# Substitutions in a nanobody against a Bacteroides RelE/ParE family toxin

The starting design is a nanobody (VHH) that lays its CDR3 loop along a helix of the target, a type II toxin-antitoxin RelE/ParE family toxin from Bacteroides. All structures and effects on binding are computed estimates, presumably reasonable but not measured.

Target: MGIIWDYEALDDLEDILCYIEVQFSMKEARLFRQQIVHVTRNLCEFPFLGKVEPLLEDFKEMELRSIPVDRLCKLIYAVMNDNVFIIALWDTRRNPKTLEQESKGRLR

Starting binder: QVQLQESGGGLVQAGGSLRLSCAASGRISLINAMGWYRQAPGKERELVATISSGGIINYADSVRGRFTIARDNAKNTVYLQMNSLNPEDTAVYYCNAYWVSRIFGESFDYWGQGTQVTVSS

Co-folded model of the target and the binder:
Amino acid sequence: MGIIWDYEALDDLEDILCYIEVQFSMKEARLFRQQIVHVTRNLCEFPFLGKVEPLLEDFKEMELRSIPVDRLCKLIYAVMNDNVFIIALWDTRRNPKTLEQESKGRLR
Amino acid sequence: QVQLQESGGGLVQAGGSLRLSCAASGRISLINAMGWYRQAPGKERELVATISSGGIINYADSVRGRFTIARDNAKNTVYLQMNSLNPEDTAVYYCNAYWVSRIFGESFDYWGQGTQVTVSS
């Protein structure tokens, strides 16, 4: 199964990596990137490992799932055709309505 | 990270002009605003001018009408044209870049090493 990153999900990742580097260290940013690689590889083998995301259950065009990457972030994805489609990375502490609107706005 | 490199400082007589440059490199696509601050000996660092990515410009009252800030997006460079200089403008001038994490909502400042501007009477 392949991994496809939405362009805006890549922007989320860059923001998070920059934040971790500034707030903690380059070492912590590298560890986070390694966690992203690990999680996405697991999703290639087990696409339904993440749970159906409760904040996005009303989106009927596709089943949106989430999986934790670390304490601060979770990855929002869908399984489409033979691919795992990475839609967003969320701060787990943000306003749920804002996160819902951003994620649905990225889907076409 | 963002790296900032200032240039253009030096010694100038009162009434003269200088043009400061600040080239940004690194993760420059994340920068929300750039600008210039200055610090004279024994004084606090103070704002001189800022320019946002959307083109909004602010000047300190002490420099309004004499200084002009501009941004060259192709070179990722911000300029400060300083005209009608007086001895009170003598300071170390620091380039600043401002970034807000969209994901976490926190803001950060990046600073250059500074460039000396000395205005003799």

Numbering is sequential along each chain, not an antibody scheme. In CDR3, Ser101 hydrogen-bonds to target Asp15, Arg102 forms a salt bridge with target Asp12, and Ile103 and Phe104 rest against target Ile16. The binder's Trp99, Phe104, Glu106 and Phe108 gather around target Tyr19. In CDR1, Arg27 and Leu30 meet target Cys18. Each round modifies the best design so far, called the baseline.

## 1. Positions 103 and 106

With serine in place of Ile103 and aspartate in place of Glu106, the binder is predicted to bind far less strongly. Ile103 lies against target Asp12, Asp15 and Ile16, and Glu106 hydrogen-bonds to target Tyr19. The variant cannot be placed reliably, but both shorter side chains plausibly fall short of these partners.

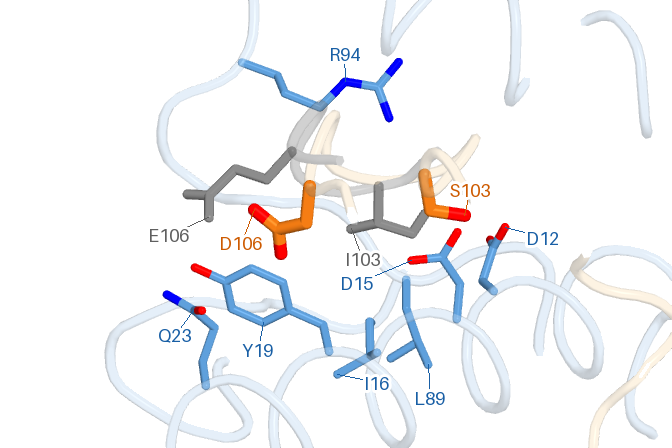
Ser103 and Asp106 (orange) overlaid on the old side chains (gray) in the baseline pose, near target Asp15, Ile16 and Tyr19 (blue). In every panel, a dashed line is a polar contact in that particular model; the description keeps to bonds found in a majority of the models.

## 2. Positions 102 and 103

With tyrosine in place of Arg102 and aspartate in place of Ile103, predicted affinity falls sharply. No dependable pose emerges. Tyrosine cannot reproduce the salt bridge to target Asp12, and aspartate would bring negative charge beside target Asp12 and Asp15, so both may suit this acidic patch poorly.

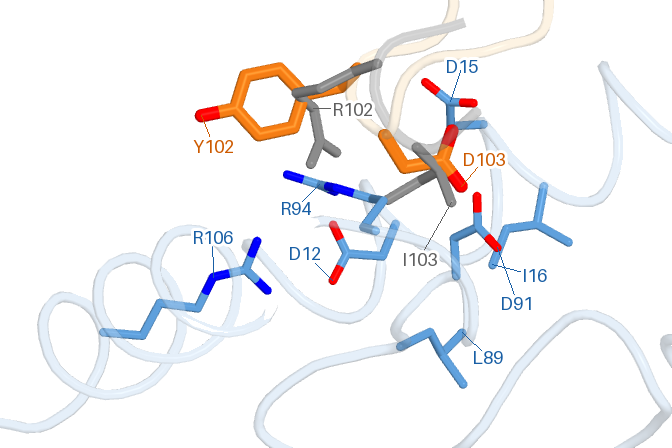
Tyr102 and Asp103 overlaid on the baseline pose, near target Asp12, Asp15 and Ile16.

## 3. Positions 100, 103 and 110

For leucine in place of Val100, methionine in place of Ile103 and phenylalanine in place of Tyr110, the computed change in binding is negligible. Met103, also hydrophobic, keeps isoleucine's contacts, and Leu100 still only grazes target Asp15. Phe110 settles against target Val22, while the binder's Phe104 leaves target Leu72. These substitutions are not carried forward.

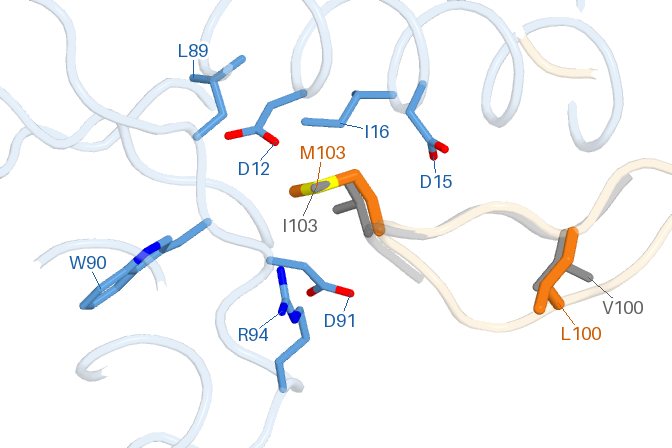
Met103 and Leu100 with target Asp12, Asp15 and Ile16.

## 4. Positions 103 and 108

The variant with arginine in place of Ile103 and glutamate in place of Phe108 falls far below the baseline in predicted binding. Its placement is uncertain. Ile103 contacts target Ile16, and Phe108 covers target Tyr19, Val22 and Gln23, so charged replacements probably sacrifice hydrophobic packing.

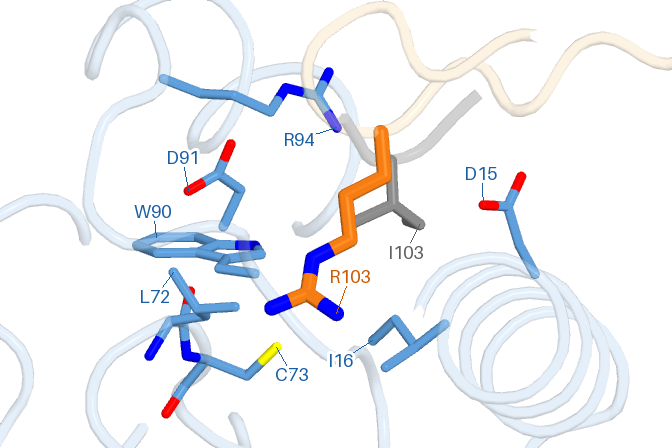
Arg103 overlaid on the baseline pose, near target Asp15, Ile16 and Asp91.

## 5. Positions 102, 104 and 106

Given glutamate in place of Arg102, valine in place of Phe104 and arginine in place of Glu106, the binder is expected to bind much more weakly. The new contacts are unresolved. Glu102 may repel target Asp12, valine is probably too small to span target Ile16, Tyr19, Leu72 and Asp91, and Arg106 may disturb the contact with target Tyr19.

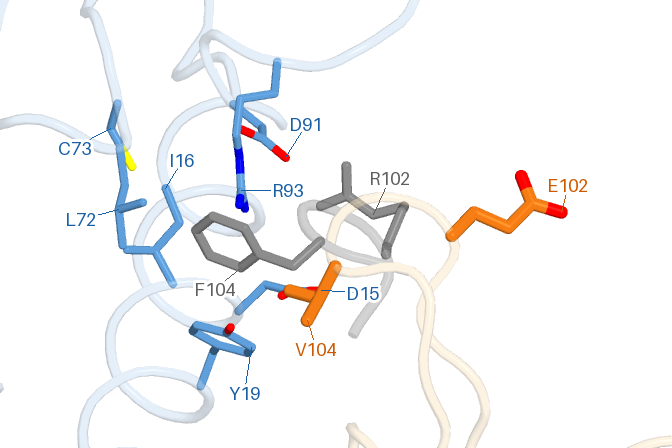
Val104 and Glu102 overlaid on the baseline pose, near target Asp15, Tyr19 and Asp91.

## 6. Positions 101 and 108

With arginine in place of Ser101 and leucine in place of Phe108, modelled affinity drops steeply. No clear binding geometry results. Arginine may be too bulky where serine hydrogen-bonds to target Asp15, and leucine offers target Tyr19 and Val22 less surface than an aromatic ring.

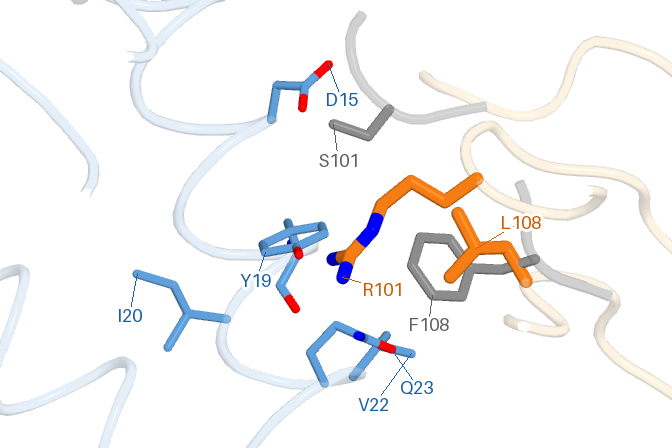
Arg101 and Leu108 overlaid on the baseline pose, near target Asp15, Tyr19 and Val22.

## 7. Positions 27, 106 and 110

For leucine in place of Arg27, threonine in place of Glu106 and tryptophan in place of Tyr110, the predicted change in binding is an increase. Leu27 rests against target Glu21, giving up arginine's salt bridge there and its contact with target Cys18. Thr106 touches target Tyr19 without the former hydrogen bond, and the binder's Ser101 now meets that tyrosine too. Trp110 lies against target Val22, which Tyr110 only brushed. The added packing may outweigh the lost polar bonds, and all three substitutions enter the baseline together.

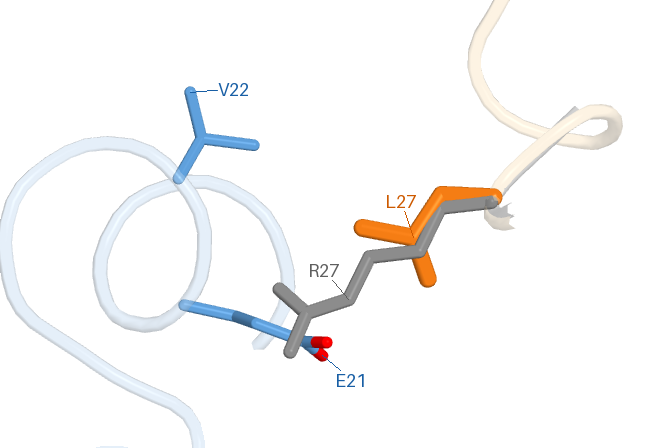
Leu27 with the former arginine overlaid on the new pose, beside target Glu21 and Val22.

## 8. Positions 100 and 104

The variant with leucine in place of Val100 and lysine in place of Phe104 greatly underperforms the new baseline in computed binding. It has no trustworthy pose. Val100 hardly reaches the target, whereas Phe104 sits among target Ile16, Tyr19, Leu72, Cys73 and Asp91, a largely nonpolar site that probably accommodates lysine poorly.

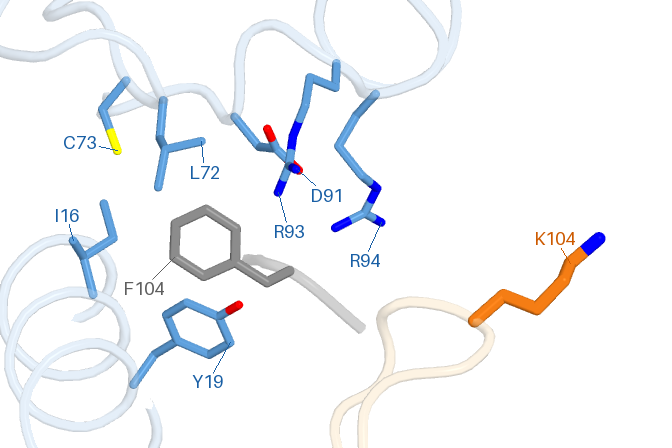
Lys104 overlaid on the baseline pose, near target Ile16, Tyr19 and Leu72.

## 9. Positions 100 and 102

With tyrosine in place of Val100 and glutamine in place of Arg102, the binder is predicted to bind far less tightly. Arg102 pairs with target Asp12 and hydrogen-bonds to the backbone of target Asp11. The variant's geometry is doubtful, but neutral glutamine cannot keep the charge pairing, and tyrosine might crowd target Asp15.

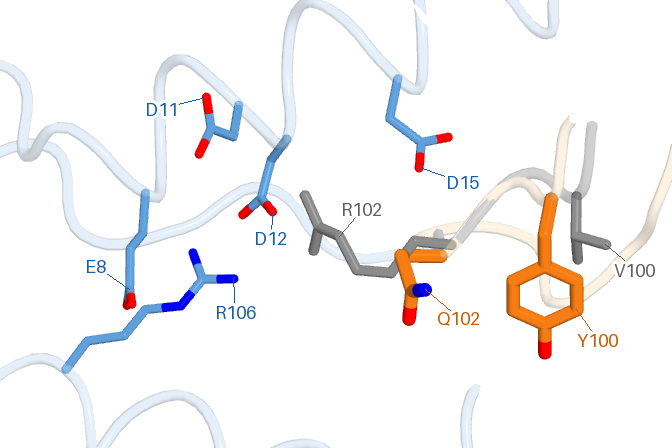
Gln102 and Tyr100 with target Asp11, Asp12 and Asp15.

## 10. Positions 27, 29 and 108

With serine in place of Leu27, glycine in place of Ser29 and leucine in place of Phe108, expected affinity decreases greatly. The complex is poorly defined. Smaller side chains at 27 and 108 may weaken packing against target Glu21, Tyr19 and Val22. Ser29 only skims target Glu14, though glycine could loosen CDR1.

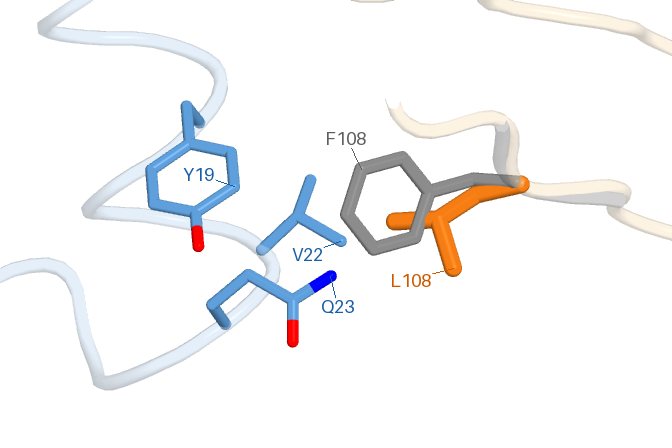
Leu108 with target Tyr19, Val22 and Gln23.

## 11. Positions 102 and 103

For tyrosine in place of Arg102 and arginine in place of Ile103, the modelled change in binding is a large decrease. No reliable arrangement is found. Moving the positive charge one position along presumably costs both the salt bridge to target Asp12 and the hydrophobic fit against target Ile16.

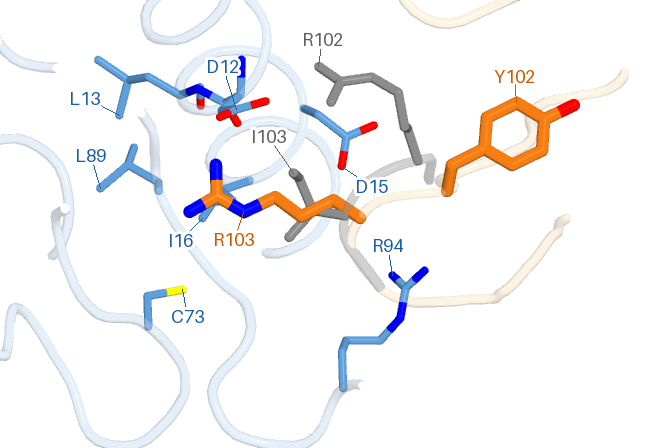
Arg103 and Tyr102 overlaid on the baseline pose, near target Asp12, Asp15 and Ile16.

## 12. Positions 32 and 103

The variant with aspartate in place of Asn32 and valine in place of Ile103 outperforms the baseline in predicted binding. Valine, branched and nonpolar like isoleucine, keeps the packing against target Asp12, Asp15, Ile16 and Asp91 and the backbone hydrogen bonds to target Asp15 and Arg94. Binder position 32 has no lasting contact before or after, and Phe104 loses touch with target Cys73. The contacts do not explain the gain. Both substitutions are carried forward.

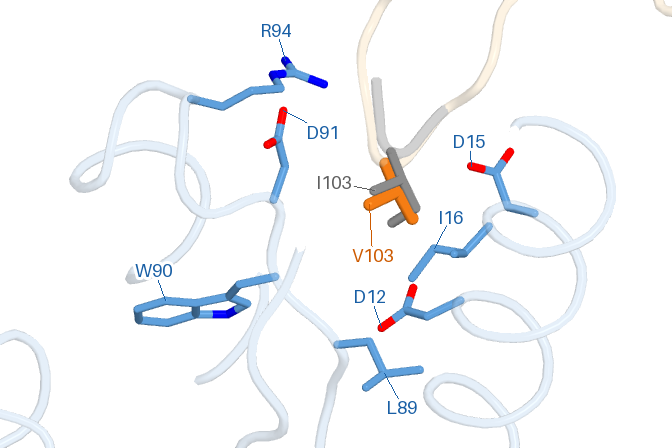
Val103 with target Asp12, Asp15, Ile16 and Arg94.

## 13. Positions 30, 99 and 104

Given methionine in place of Leu30 and isoleucine in place of both Trp99 and Phe104, the binder is expected to bind far less strongly. Leu30 and Trp99 share target Cys18, and both aromatic rings adjoin target Tyr19. Although the new pose is uncertain, isoleucines probably cannot cover as much of the helix.

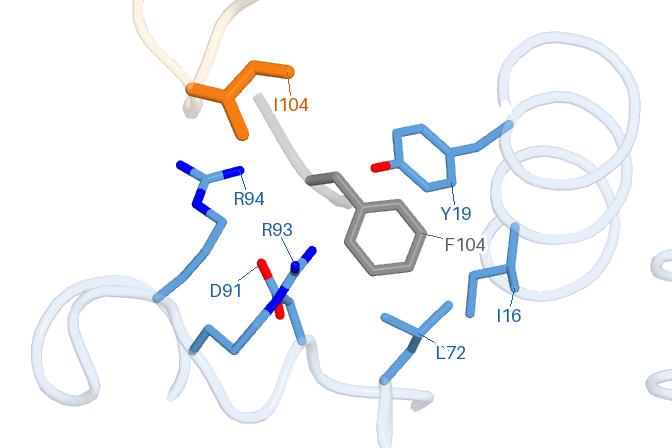
Ile104 overlaid on the baseline pose, near target Ile16, Tyr19 and Leu72.

## 14. Positions 102 and 104

With histidine in place of Arg102 and serine in place of Phe104, computed affinity declines steeply. The binder finds no convincing position. Histidine, shorter and mostly neutral, is probably a poor partner for target Asp12, and serine would leave target Ile16 and Tyr19 less covered.

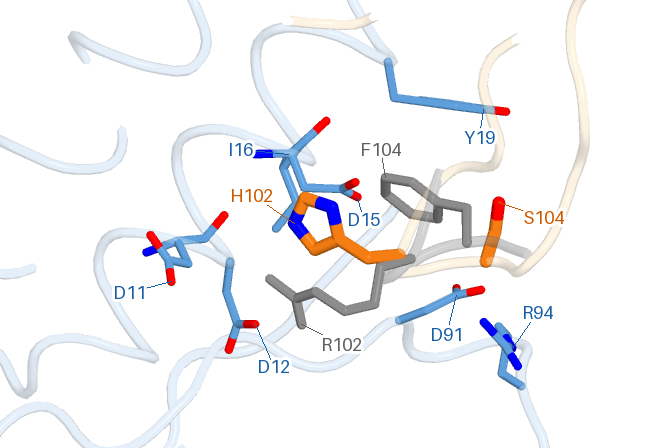
His102 and Ser104 overlaid on the baseline pose, near target Asp12, Ile16 and Tyr19.

## 15. Positions 30 and 102

For serine in place of Leu30 and aspartate in place of Arg102, the predicted effect on binding is a large loss. New contacts cannot be assigned. Serine likely gives up packing against target Cys18, while aspartate would face like charges at target Asp11 and Asp12.

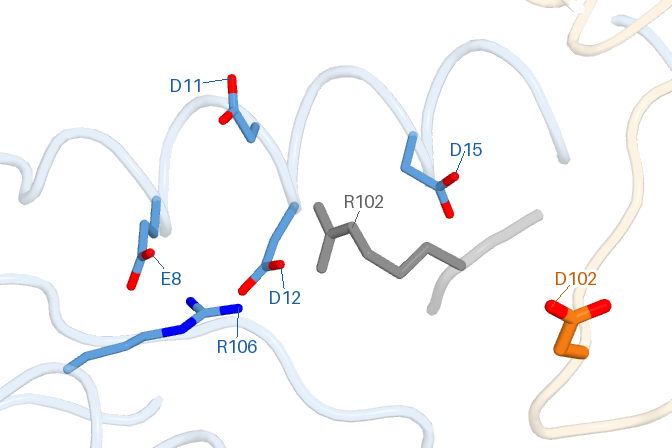
Asp102 overlaid on the baseline pose, near target Asp11, Asp12 and Asp15.

## 16. Positions 30 and 33

The variant with isoleucine in place of Leu30 and serine in place of Ala33 surpasses the baseline in modelled binding. Ile30 meets target Cys18 as leucine does, and neither residue at binder position 33 holds a steady contact, so the contacts leave the improvement unexplained. Both substitutions join the baseline.

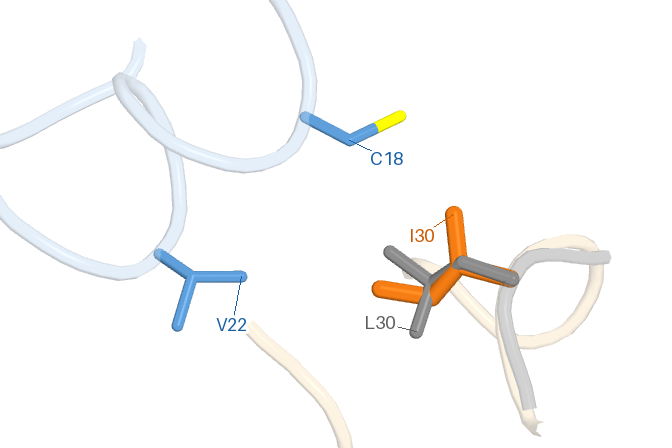
Ile30 with target Cys18 and Val22.

## 17. Positions 30, 104 and 108

With arginine in place of Ile30, tyrosine in place of Phe104 and histidine in place of Phe108, the binder is predicted to bind much less strongly. Arg30 leaves target Cys18 to lie along target Glu14 and Asp15 and form a salt bridge with target Asp11. Tyr104 gains a hydrogen bond to target Asp91 but loses target Cys73. His108 keeps target Val22, but both it and Ser101 lose target Tyr19.

The binder's Arg102 also loses its bond to the backbone of target Asp11, and Val103 trades packing against target Asp12 for target Arg94. The new polar bonds apparently do not repay the lost contacts.

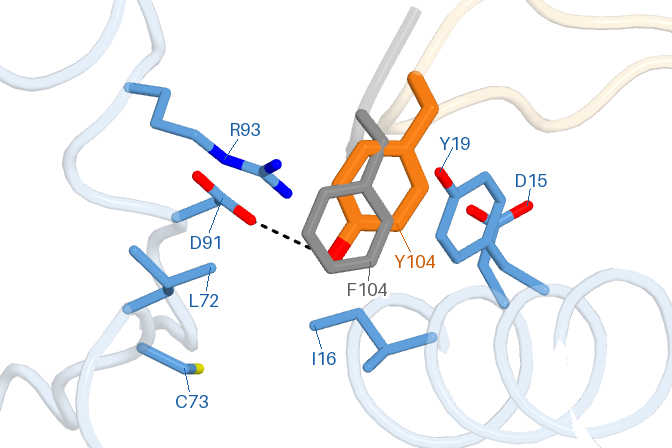
Tyr104 with target Ile16, Tyr19, Cys73 and Asp91.

## 18. Positions 54 and 56

With aspartate in place of Gly54 and serine in place of Ile56, predicted affinity is roughly maintained. These CDR2 positions make no persistent contact with the target in either form, which probably explains their tolerance. The baseline stands.

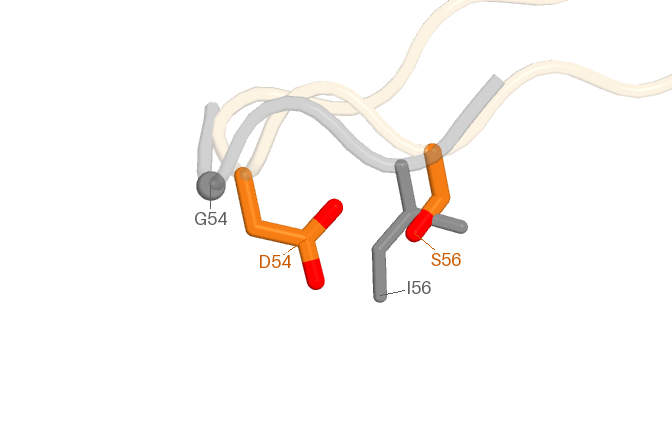
Asp54 and Ser56, with no target residue close enough to draw.

## 19. Positions 54 and 57

For aspartate in place of Gly54 and threonine in place of Ile57, the computed change in binding is essentially none. Neither the old nor the new residues engage the target steadily, so the added polarity seems to matter little. Neither substitution is kept.

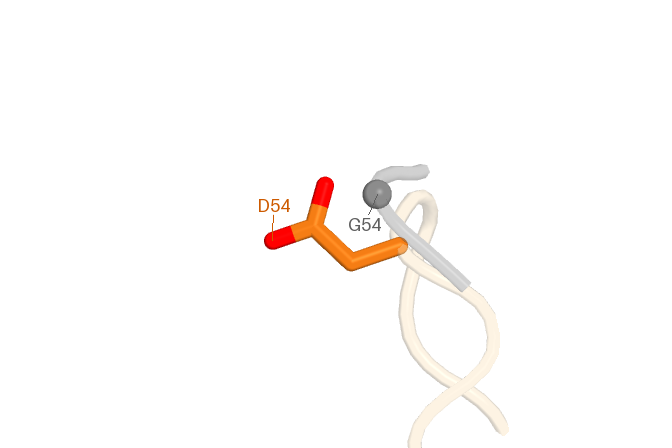
Asp54, with no target residue close enough to draw.

## What the predictions favor

The best design is that of round 16, which has a confidently modelled interface and is predicted to bind far better than the start. It carries Leu27, Ile30, Asp32, Ser33, Val103, Thr106 and Trp110.

Final binder: QVQLQESGGGLVQAGGSLRLSCAASGLISIIDSMGWYRQAPGKERELVATISSGGIINYADSVRGRFTIARDNAKNTVYLQMNSLNPEDTAVYYCNAYWVSRVFGTSFDWWGQGTQVTVSS

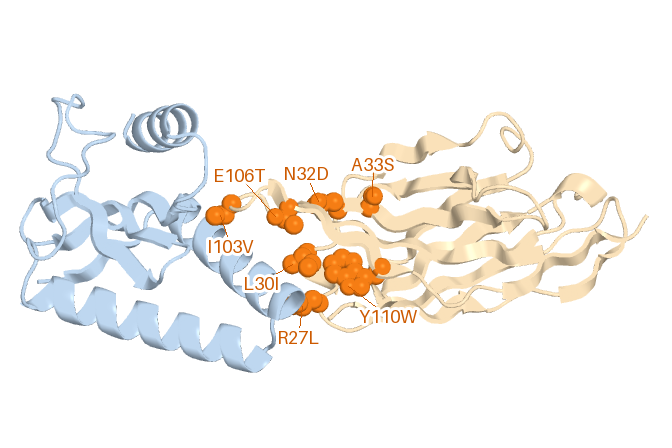
The final complex, with the target pale blue, the binder pale orange and side chains that differ from the start as orange spheres.

The predictions favor a CDR3 matched to both parts of the target helix. At the acidic end, this means a small hydrogen-bonding Ser101 for target Asp15, a positive Arg102 for target Asp12, and a nonpolar residue at 103, where valine, isoleucine and methionine all appear compatible. Further along, the binder's aromatic Trp99, Phe104 and Phe108 enclose target Tyr19. The favored design borders this core with Leu27 and Ile30 against target Cys18, Thr106 against target Tyr19 and Trp110 against target Val22. The CDR2 positions tested offer no evident gain.

Because substitutions always come in groups, individual preferences remain inferences. The predictions disfavor variants that remove the positive charge at 102, put polar or charged residues at 103, or replace the phenylalanines at 104 and 108, even where new polar bonds form.